How does a binder cover exposed hydrophobic side chains when acidic groups sit right beside them? That is the problem posed by this site on a helix-turn-helix domain-containing protein from Enterobacterales, where strands present isoleucines and a phenylalanine among aspartates. The binder is a nanobody. Every verdict on binding here comes from a prediction, and the structures too are computed rather than measured.

Target sequence: MKVSTQNLTNKDDIRLIRDFISQNRGGKEVIARILEAYGFTTRITLCKQLGVSQSTMANRYARDTFPADWVIVCHLETGVSLIWLSTGVGSKFVDGRDDQSVHLKRIDITNGNLTPQNDALVDISTIPEGLHSPFILTSDKTTYLADSYDGELVDGLWFIEIDGIASVRELYRFPARRVRIENGKASFECQLDDIKILGKIISQTIFF

Starting nanobody: EVQLVESGGGLVQAGGSLRLSCVASGIISSSKSMAWYRQPPGNERDWVATIMRGSTTYADSVKGRFTVSRDNAKNTLYLQMNSLEPEDTATYYCWDIYRGIWGQGTLVTVSS

Predicted starting complex, target first:
């Protein structure tokens, strides 16, 4: 699935890039942005990265030549926006999605077993502030946002392990370290020490 | 295929004792976590006791009167019921926590 980007709707930015290419100038500023994108402090290191001679770099820098070829390579290697590299305008990353999104670890629960999955890209606005180490957890038809947790157990939905079997269960704390566990079909009680808390469930998405 | 079979139910006078058994057949023999439930006439199933690897846990209504134990060599879960009261009248079920498997139940009737 292709992700629609707001930078593709910014025709003025594309026109600006076309103008820089047509005039074949602005290269000093572009090279500075390429250095920033790679995290380099010297043009010598950039030469090694790009596989070009120091004389080629020096000539293009001195002549202020627009280095379209180096912009393409830098974009492909770093993910930094073509528009930003070329013009300095806008966000370093397309759509600001990297600024608005985070990669979270994703774990699937199947028959009580945990299977790591590819990271999920999640909109940061859907993640509450104050979480320690959030991750995505999937079980059956439900997707959860979970957070690693080592504090006190409170009533709520938890990612737990009993006898090596992982599940998401609703827990209720009682005095004397007792816990009631709900599984939709039945409830039972056990001692808090009988369970291993793997994370706190923050939110869920259920498909019907 | 896994089956749970409860036995040991019957009629007993208040103050009496019964020992229920739940025999597991099939691959369930490696399971360490089981529970007892009961269903009073006309009511829903209620949790009674849980046995885990390292502990047992009891509903408040039966604590001190009921004891759950397990014989792993026989794949048998036991419920020793002492000081029985008429309110203990119910069909008793054993339950495999992980597979969600119920037995057919055994009826206990406690007369006053």
């Amino acid at each position: 699935m292709k992700v629609s980007t707001q930078n593709l709707t910014n025709k003025d930015d594309i026109r600006l890039i076309r103008d820089f290419i047509s005039q074949n100038r602005g290269g000093k500023e572009v090279i500075a942005r390429i250095l920033e994108a790679y995290g380099f402090t010297t043009r010598i290191t950039l030469c090694k990265q790009l596989g070009v001679s120091q004389s080629t770099m020096a000539n293009r820098y001195a002549r202020d030549t627009f280095p379209a070829d180096w912009v393409i390579v830098c974009h492909l290697e770093t993910g930094v926006s073509l528009i930003w590299l070329s013009t300095g305008v806008g966000s370093k990353f397309v759509d600001g999605r990297d600024d608005q999104s985070v990669h979270l670890k994703r774990i699937d629960i199947t028959n009580g077993n945990l299977t790591p999955q590819n990271d999920a890209l999640v909109d940061i606005s859907t993640i509450p502030e104050g979480l320690h180490s959030p991750f995505i957890l999937t079980s059956d038809k439900t997707t959860y946002l979970a957070d690693s947790y080592d504090g006190e157990l409170v009533d709520g939905l938890w990612f737990i392990e009993i006898d090596g079997i992982a599940s998401v269960r609703e827990l209720y704390r009682f005095p004397a370290r007792r816990v009631r566990i709900e599984n939709g079909k039945a409830s039972f009680e056990c001692q808090l020490d009988d369970i291993k808390i793997l994370g706190k469930i923050i939110s869920q998405t259920i498909f019907f | 295929e896994v089956q749970l079979v409860e036995s040991g139910g019957g009629l007993v006078q208040a103050g009496g004792s019964l020992r229920l058994s739940c025999v597991a057949s099939g691959i369930i023999s490696s399971s360490k976590s089981m529970a007892w439930y009961r269903q009073p006439p006309g009511n829903e199933r209620d949790w009674v006791a849980t046995i885990m690897r390292g502990s047992t846990t009891y509903a408040d209504s039966v604590k001190g009167r009921f004891t759950v134990s397990r014989d792993n060599a026989k794949n048998t879960l036991y419920l020793q019921m002492n000081s029985l009261e008429p309110e203990d009248t119910a069909t008793y079920y054993c339950w495999d926590i992980y597979r969600g498997i119920w037995g057919q139940g055994t009826l206990v009737t406690v007369s006053s």

The site lies within target residues 162 to 195. The nanobody's Trp47, Met52, Trp95 and Ile97 surround the target's Phe188, while its Tyr37 and Thr50 hydrogen-bond to the backbone of Ser187 and Glu189. Each mutant is compared with the baseline, the best design so far.

What happens when K32D, S33T, M52Q and R53E are made together? The binder's Lys32 grazes Asp163, Ser33 hydrogen-bonds to it and Arg53 forms a salt bridge with it, while Met52 rests on Ile162, Phe188, Cys190 and Asp194.

Predicted affinity falls, and the start remains the baseline. No reliable pose emerges. Two new carboxylates near Asp163 may repel it, but the four changes cannot be judged separately.

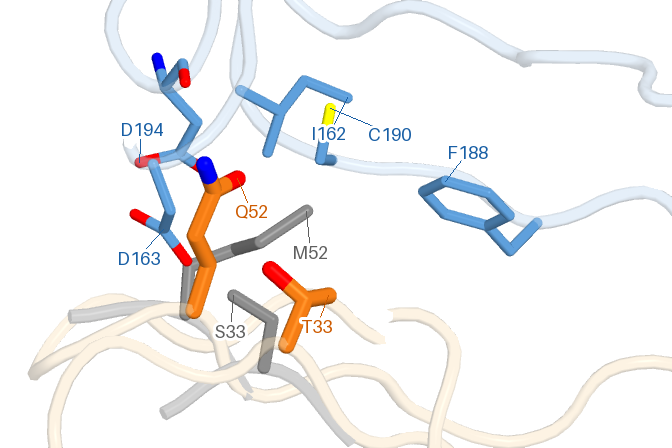
M52Q and S33T laid onto the baseline pose near target Asp163 and Phe188, with old side chains gray, new ones orange and target residues blue. Each close-up shows one of several predicted models, with close polar atoms joined by dashes; the text follows the consensus of the predictions, so the two can differ.

What does G100T do, at a CDR3 glycine with no lasting target contact?

The mutant comes out ahead in the prediction and becomes the baseline. Thr100 only brushes Lys185, but the backbone of Ile97 gains a hydrogen bond to Asn183. Replacing a flexible glycine may steady the loop.

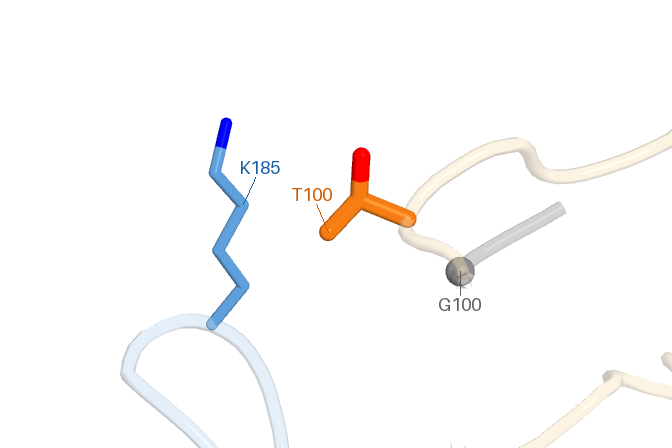
G100T beside target Lys185.

How do S31I, K32D, M52Q and R53P fare as a set? The binder's Ser31, Lys32 and Arg53 lightly touch Asp163, Lys32 also grazes Ile165, and Met52 still lies against the hydrophobic patch.

Predicted affinity decreases sharply, and the changes are dropped. There is no dependable structure to inspect, though a polar glutamine may suit the patch poorly, aspartate may repel Asp163, and proline could distort CDR2.

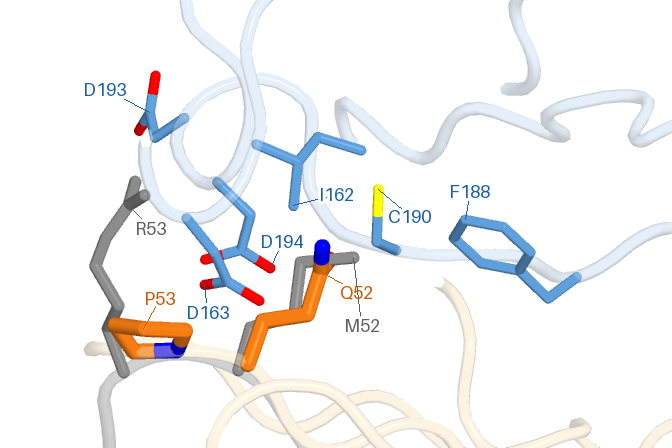
M52Q and R53P laid onto the baseline pose near target Ile162, Asp163, Phe188 and Asp194.

What about S33T alone? Ser33, in CDR1, hydrogen-bonds to Asp163 through both backbone and side chain.

Predicted affinity is about level, so serine stays. The nanobody, however, is modelled in a different pose, with Thr33 bonding to the backbone of the target's Ala37 and leaning on the target's Tyr38. The tie therefore does not show that threonine fits the original site.

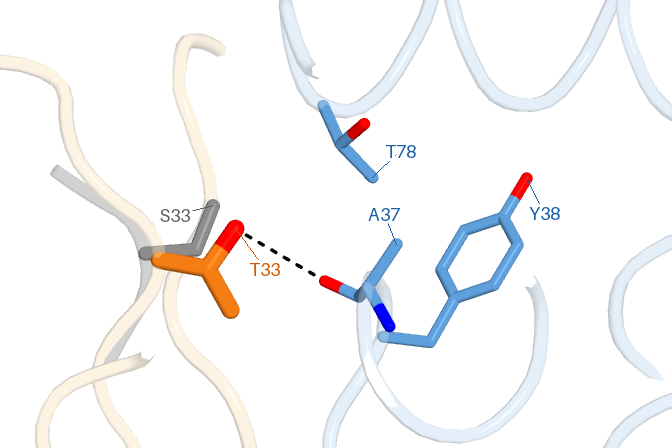
S33T, with the old binder laid onto the new pose, near target Ala37, Tyr38 and Thr78.

How does the binder respond to T100W, where threonine just reaches Lys185?

The change is predicted to weaken binding greatly, and Thr100 is retained. The mutant cannot be placed with confidence. An indole ring is probably too bulky for this edge of the interface.

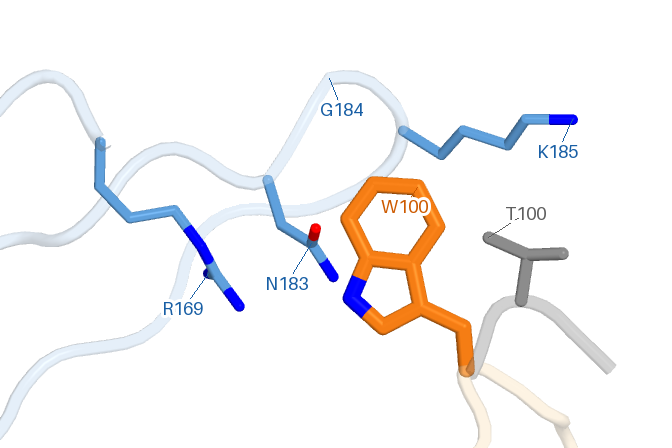
T100W laid onto the baseline pose near target Arg169, Asn183 and Lys185.

What follows from Y98T? In CDR3, Tyr98 lies against Ile162 and Ile165 and hydrogen-bonds to the backbone of Ile162.

Predicted affinity rises, and the change is kept. Thr98 still meets both isoleucines, but the tyrosine's hydrogen bond is gone, as are the bond from Ile97 to Asn183 and a salt bridge from the binder's Asp60 to Arg178. These losses do not explain the gain; perhaps a smaller side chain simply fits more easily.

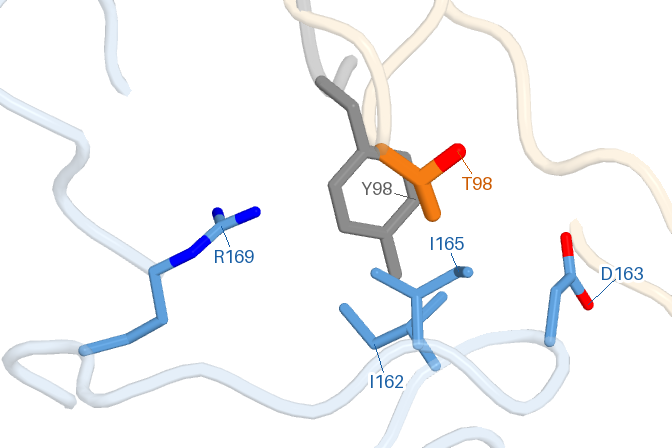
Y98T beside target Ile162 and Ile165.

Does T100V matter, with Thr100 now in faint contact with Asn183?

The prediction hardly moves, and the baseline stands. Val100 has no persistent target contact. Valine has threonine's shape without its hydroxyl, which suggests that the hydroxyl contributes little here.

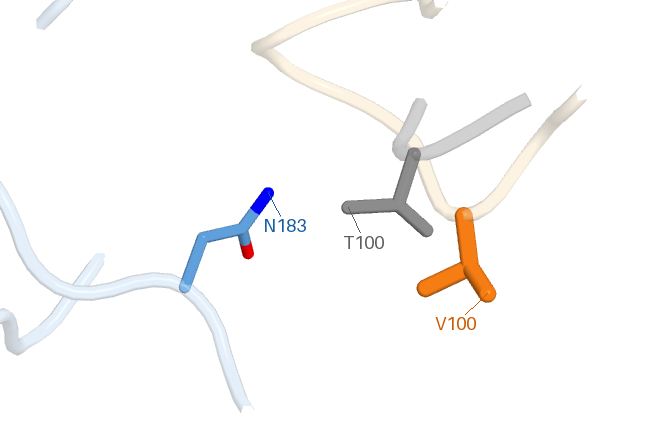
T100V beside target Asn183.

Where do S33R, G54L, T57I and T98Y together leave the design? The binder's Ser33 bonds to Asp163, Gly54 skims Asp194, Thr57 sits against Glu189 and Cys190, and Thr98 covers Ile162 and Ile165.

This mutant comes out far behind in the prediction and is set aside. It has no trustworthy pose. Losing the serine hydroxyl and restoring the less favored tyrosine are plausible costs, though neither is isolated here.

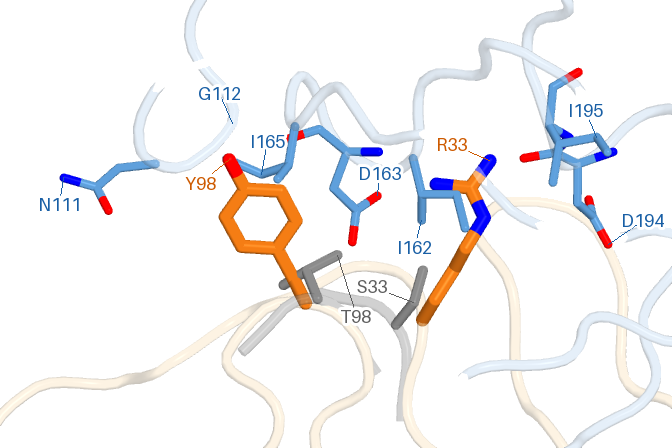
S33R and T98Y laid onto the baseline pose near target Ile162, Asp163 and Ile165.

What is the effect of S55H? Ser55, in CDR2, contacts Gln191 and hydrogen-bonds to Asp194.

The change is predicted to strengthen binding and joins the baseline. His55 keeps a hydrogen bond to Asp194 and also packs against it, as the binder's Arg53 now does. The imidazole seems to add contact surface while remaining a polar partner for the aspartate.

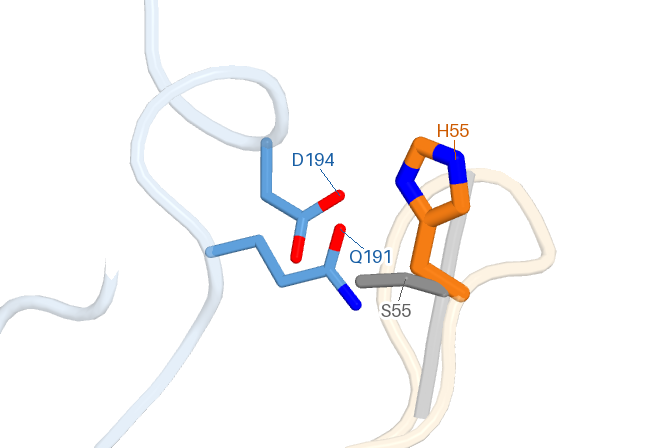
S55H beside target Gln191 and Asp194.

How does S33T fare on this baseline, where Ser33 still holds Asp163 through backbone and side chain?

Predicted affinity falls steeply, so Ser33 remains. No convincing pose is found. Together with the earlier shift in pose, this suggests that threonine's extra methyl group disturbs the close fit at Asp163.

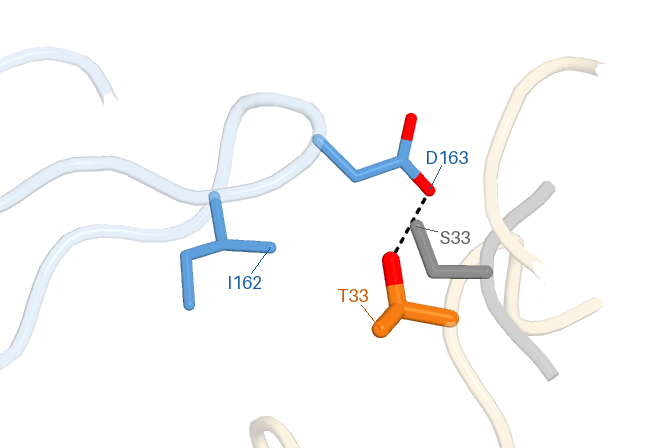
S33T beside target Ile162 and Asp163.

What comes of G54K, at a CDR2 glycine that now has no steady partner on the target?

Predicted affinity increases, and Lys54 is carried forward. It lies against Asp193. His55 now bonds to Asp194 through its backbone instead of its side chain, and Arg53 no longer packs there. A positive charge plausibly suits this acidic helix, although no salt bridge is modelled for the lysine.

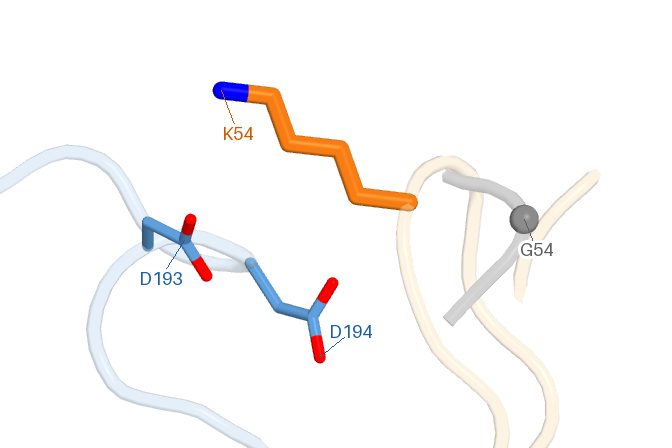
G54K beside target Asp193 and Asp194.

What does removing one carbon with I97V do? Ile97, in CDR3, rests on Phe188, and its backbone bonds to Arg169.

The prediction puts the mutant far behind, and the baseline keeps isoleucine. With no reliable pose the cause is uncertain, but the shorter side chain may reach Phe188 less well in this version of the loop.

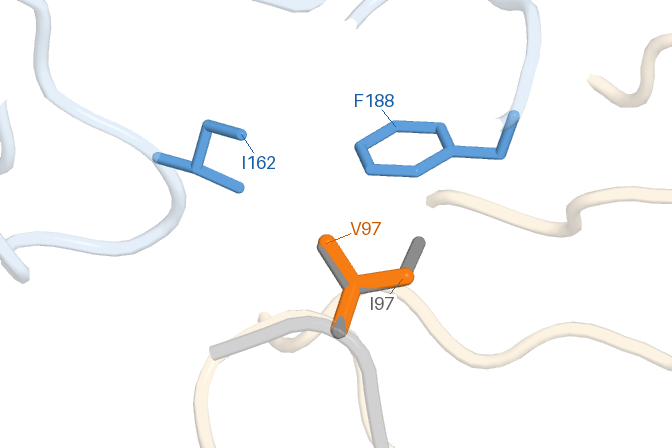
I97V laid onto the baseline pose near target Ile162 and Phe188.

What if K32D, M52Q, K54G and T98Y are combined? The binder's Lys32 grazes Asp163, Met52 contacts Ile162, Cys190 and Asp194, Lys54 meets Asp193, and Thr98 lies on the two isoleucines.

Predicted affinity decreases greatly, and none of the changes is kept. The binding geometry is unresolved. Two changes undo earlier gains, and the others put an acid near Asp163 and an amide on a largely hydrophobic surface, so any could contribute.

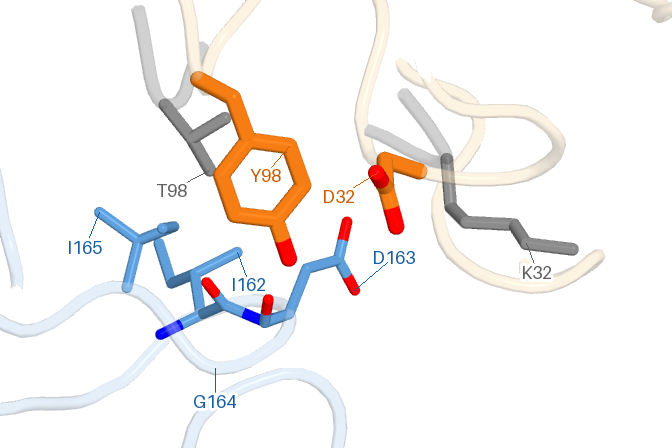
T98Y and K32D laid onto the baseline pose near target Ile162, Asp163 and Ile165.

How does T98L compare, given that Thr98 sits against Ile162 and Ile165?

Predicted binding is essentially unchanged, and threonine stays. Leu98 touches the same pair, while the binder's Trp95 loses its contact with Phe188. The position appears to accept either modest, nonaromatic side chain, with no net reward for extra hydrophobicity.

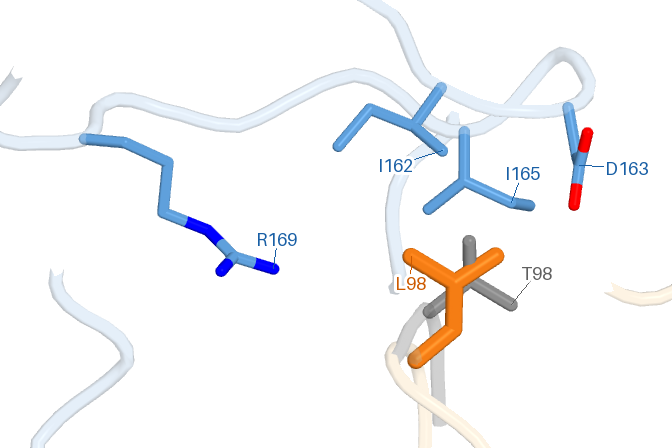
T98L beside target Ile162 and Ile165.

And I97L, where isoleucine contacts Phe188 and bonds through its backbone to Arg169?

The two designs are about even in the prediction, leaving the baseline as it is. Leu97 preserves both interactions, presumably because it offers the same hydrophobic volume in another shape.

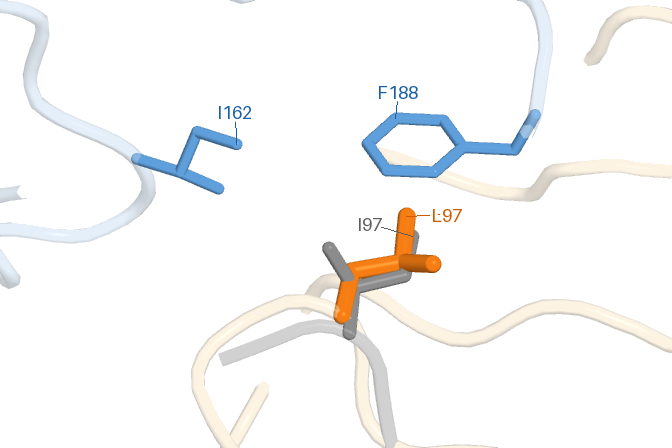
I97L beside target Ile162 and Phe188.

What do S31I, T57N, I97V and T100S do together? The binder's Ser31 has no regular target contact, Thr57 lies against Glu189 and Cys190, Ile97 engages Phe188 and Arg169, and Thr100 brushes Asn183.

Predicted affinity rises, and all four changes enter the baseline. Ile31 and Ser100 make no steady contacts, Asn57 keeps threonine's partners, and Val97 keeps isoleucine's while adding Ile162. Elsewhere in the binder, Lys32 settles against Asp163, Tyr37 gains a hydrogen bond to Asn183, and Trp102 leaves Ala186. Since I97V alone is strongly disfavored, its companions may reseat the loops, but no single change can take the credit.

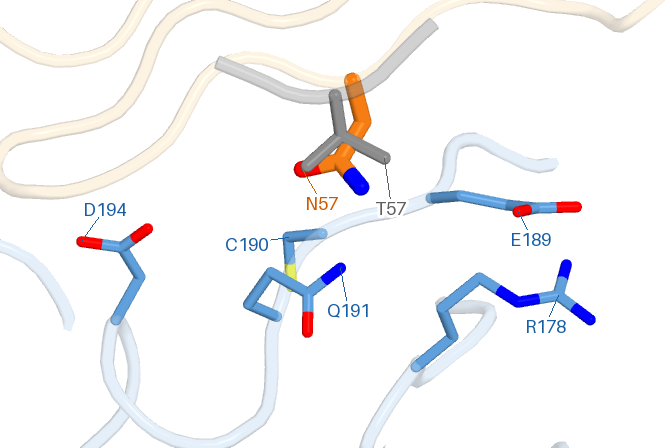
T57N beside target Glu189 and Cys190.

This mutant is the best design overall, far ahead of the start in the prediction and with a confidently modelled interface. It carries S31I, G54K, S55H, T57N, I97V, Y98T and G100S.

Final sequence: EVQLVESGGGLVQAGGSLRLSCVASGIISSIKSMAWYRQPPGNERDWVATIMRKHTNYADSVKGRFTVSRDNAKNTLYLQMNSLEPEDTATYYCWDVTRSIWGQGTLVTVSS

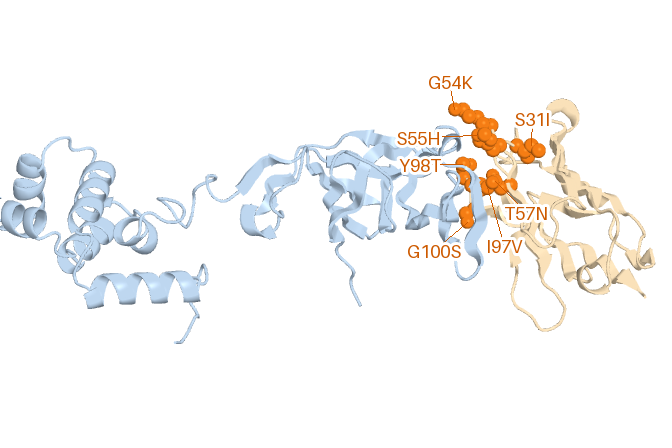
The whole final complex, with the target pale blue, the binder pale orange and side chains that differ from the start as orange spheres.

The predictions favor a hydrophobic center with closely fitted polar edges. The binder's Trp47, Met52, Trp95 and residue 97 cover the target surface around Ile162, Phe188 and Cys190, while its Tyr37 and Thr50 bond to the strand backbone. Position 97 takes isoleucine or leucine, with valine favored only alongside other changes. Facing Ile162 and Ile165, position 98 does better with threonine than with tyrosine, and leucine serves about as well as threonine.

At the edges, the predictions favor serine at binder position 33 for Asp163, lysine at 54 and histidine at 55 for Asp193 and Asp194, and a small side chain at 100. They argue against threonine at 33 and tryptophan at 100. Acids near Asp163 and glutamine in place of Met52 also look best avoided, although that evidence comes only from combined changes.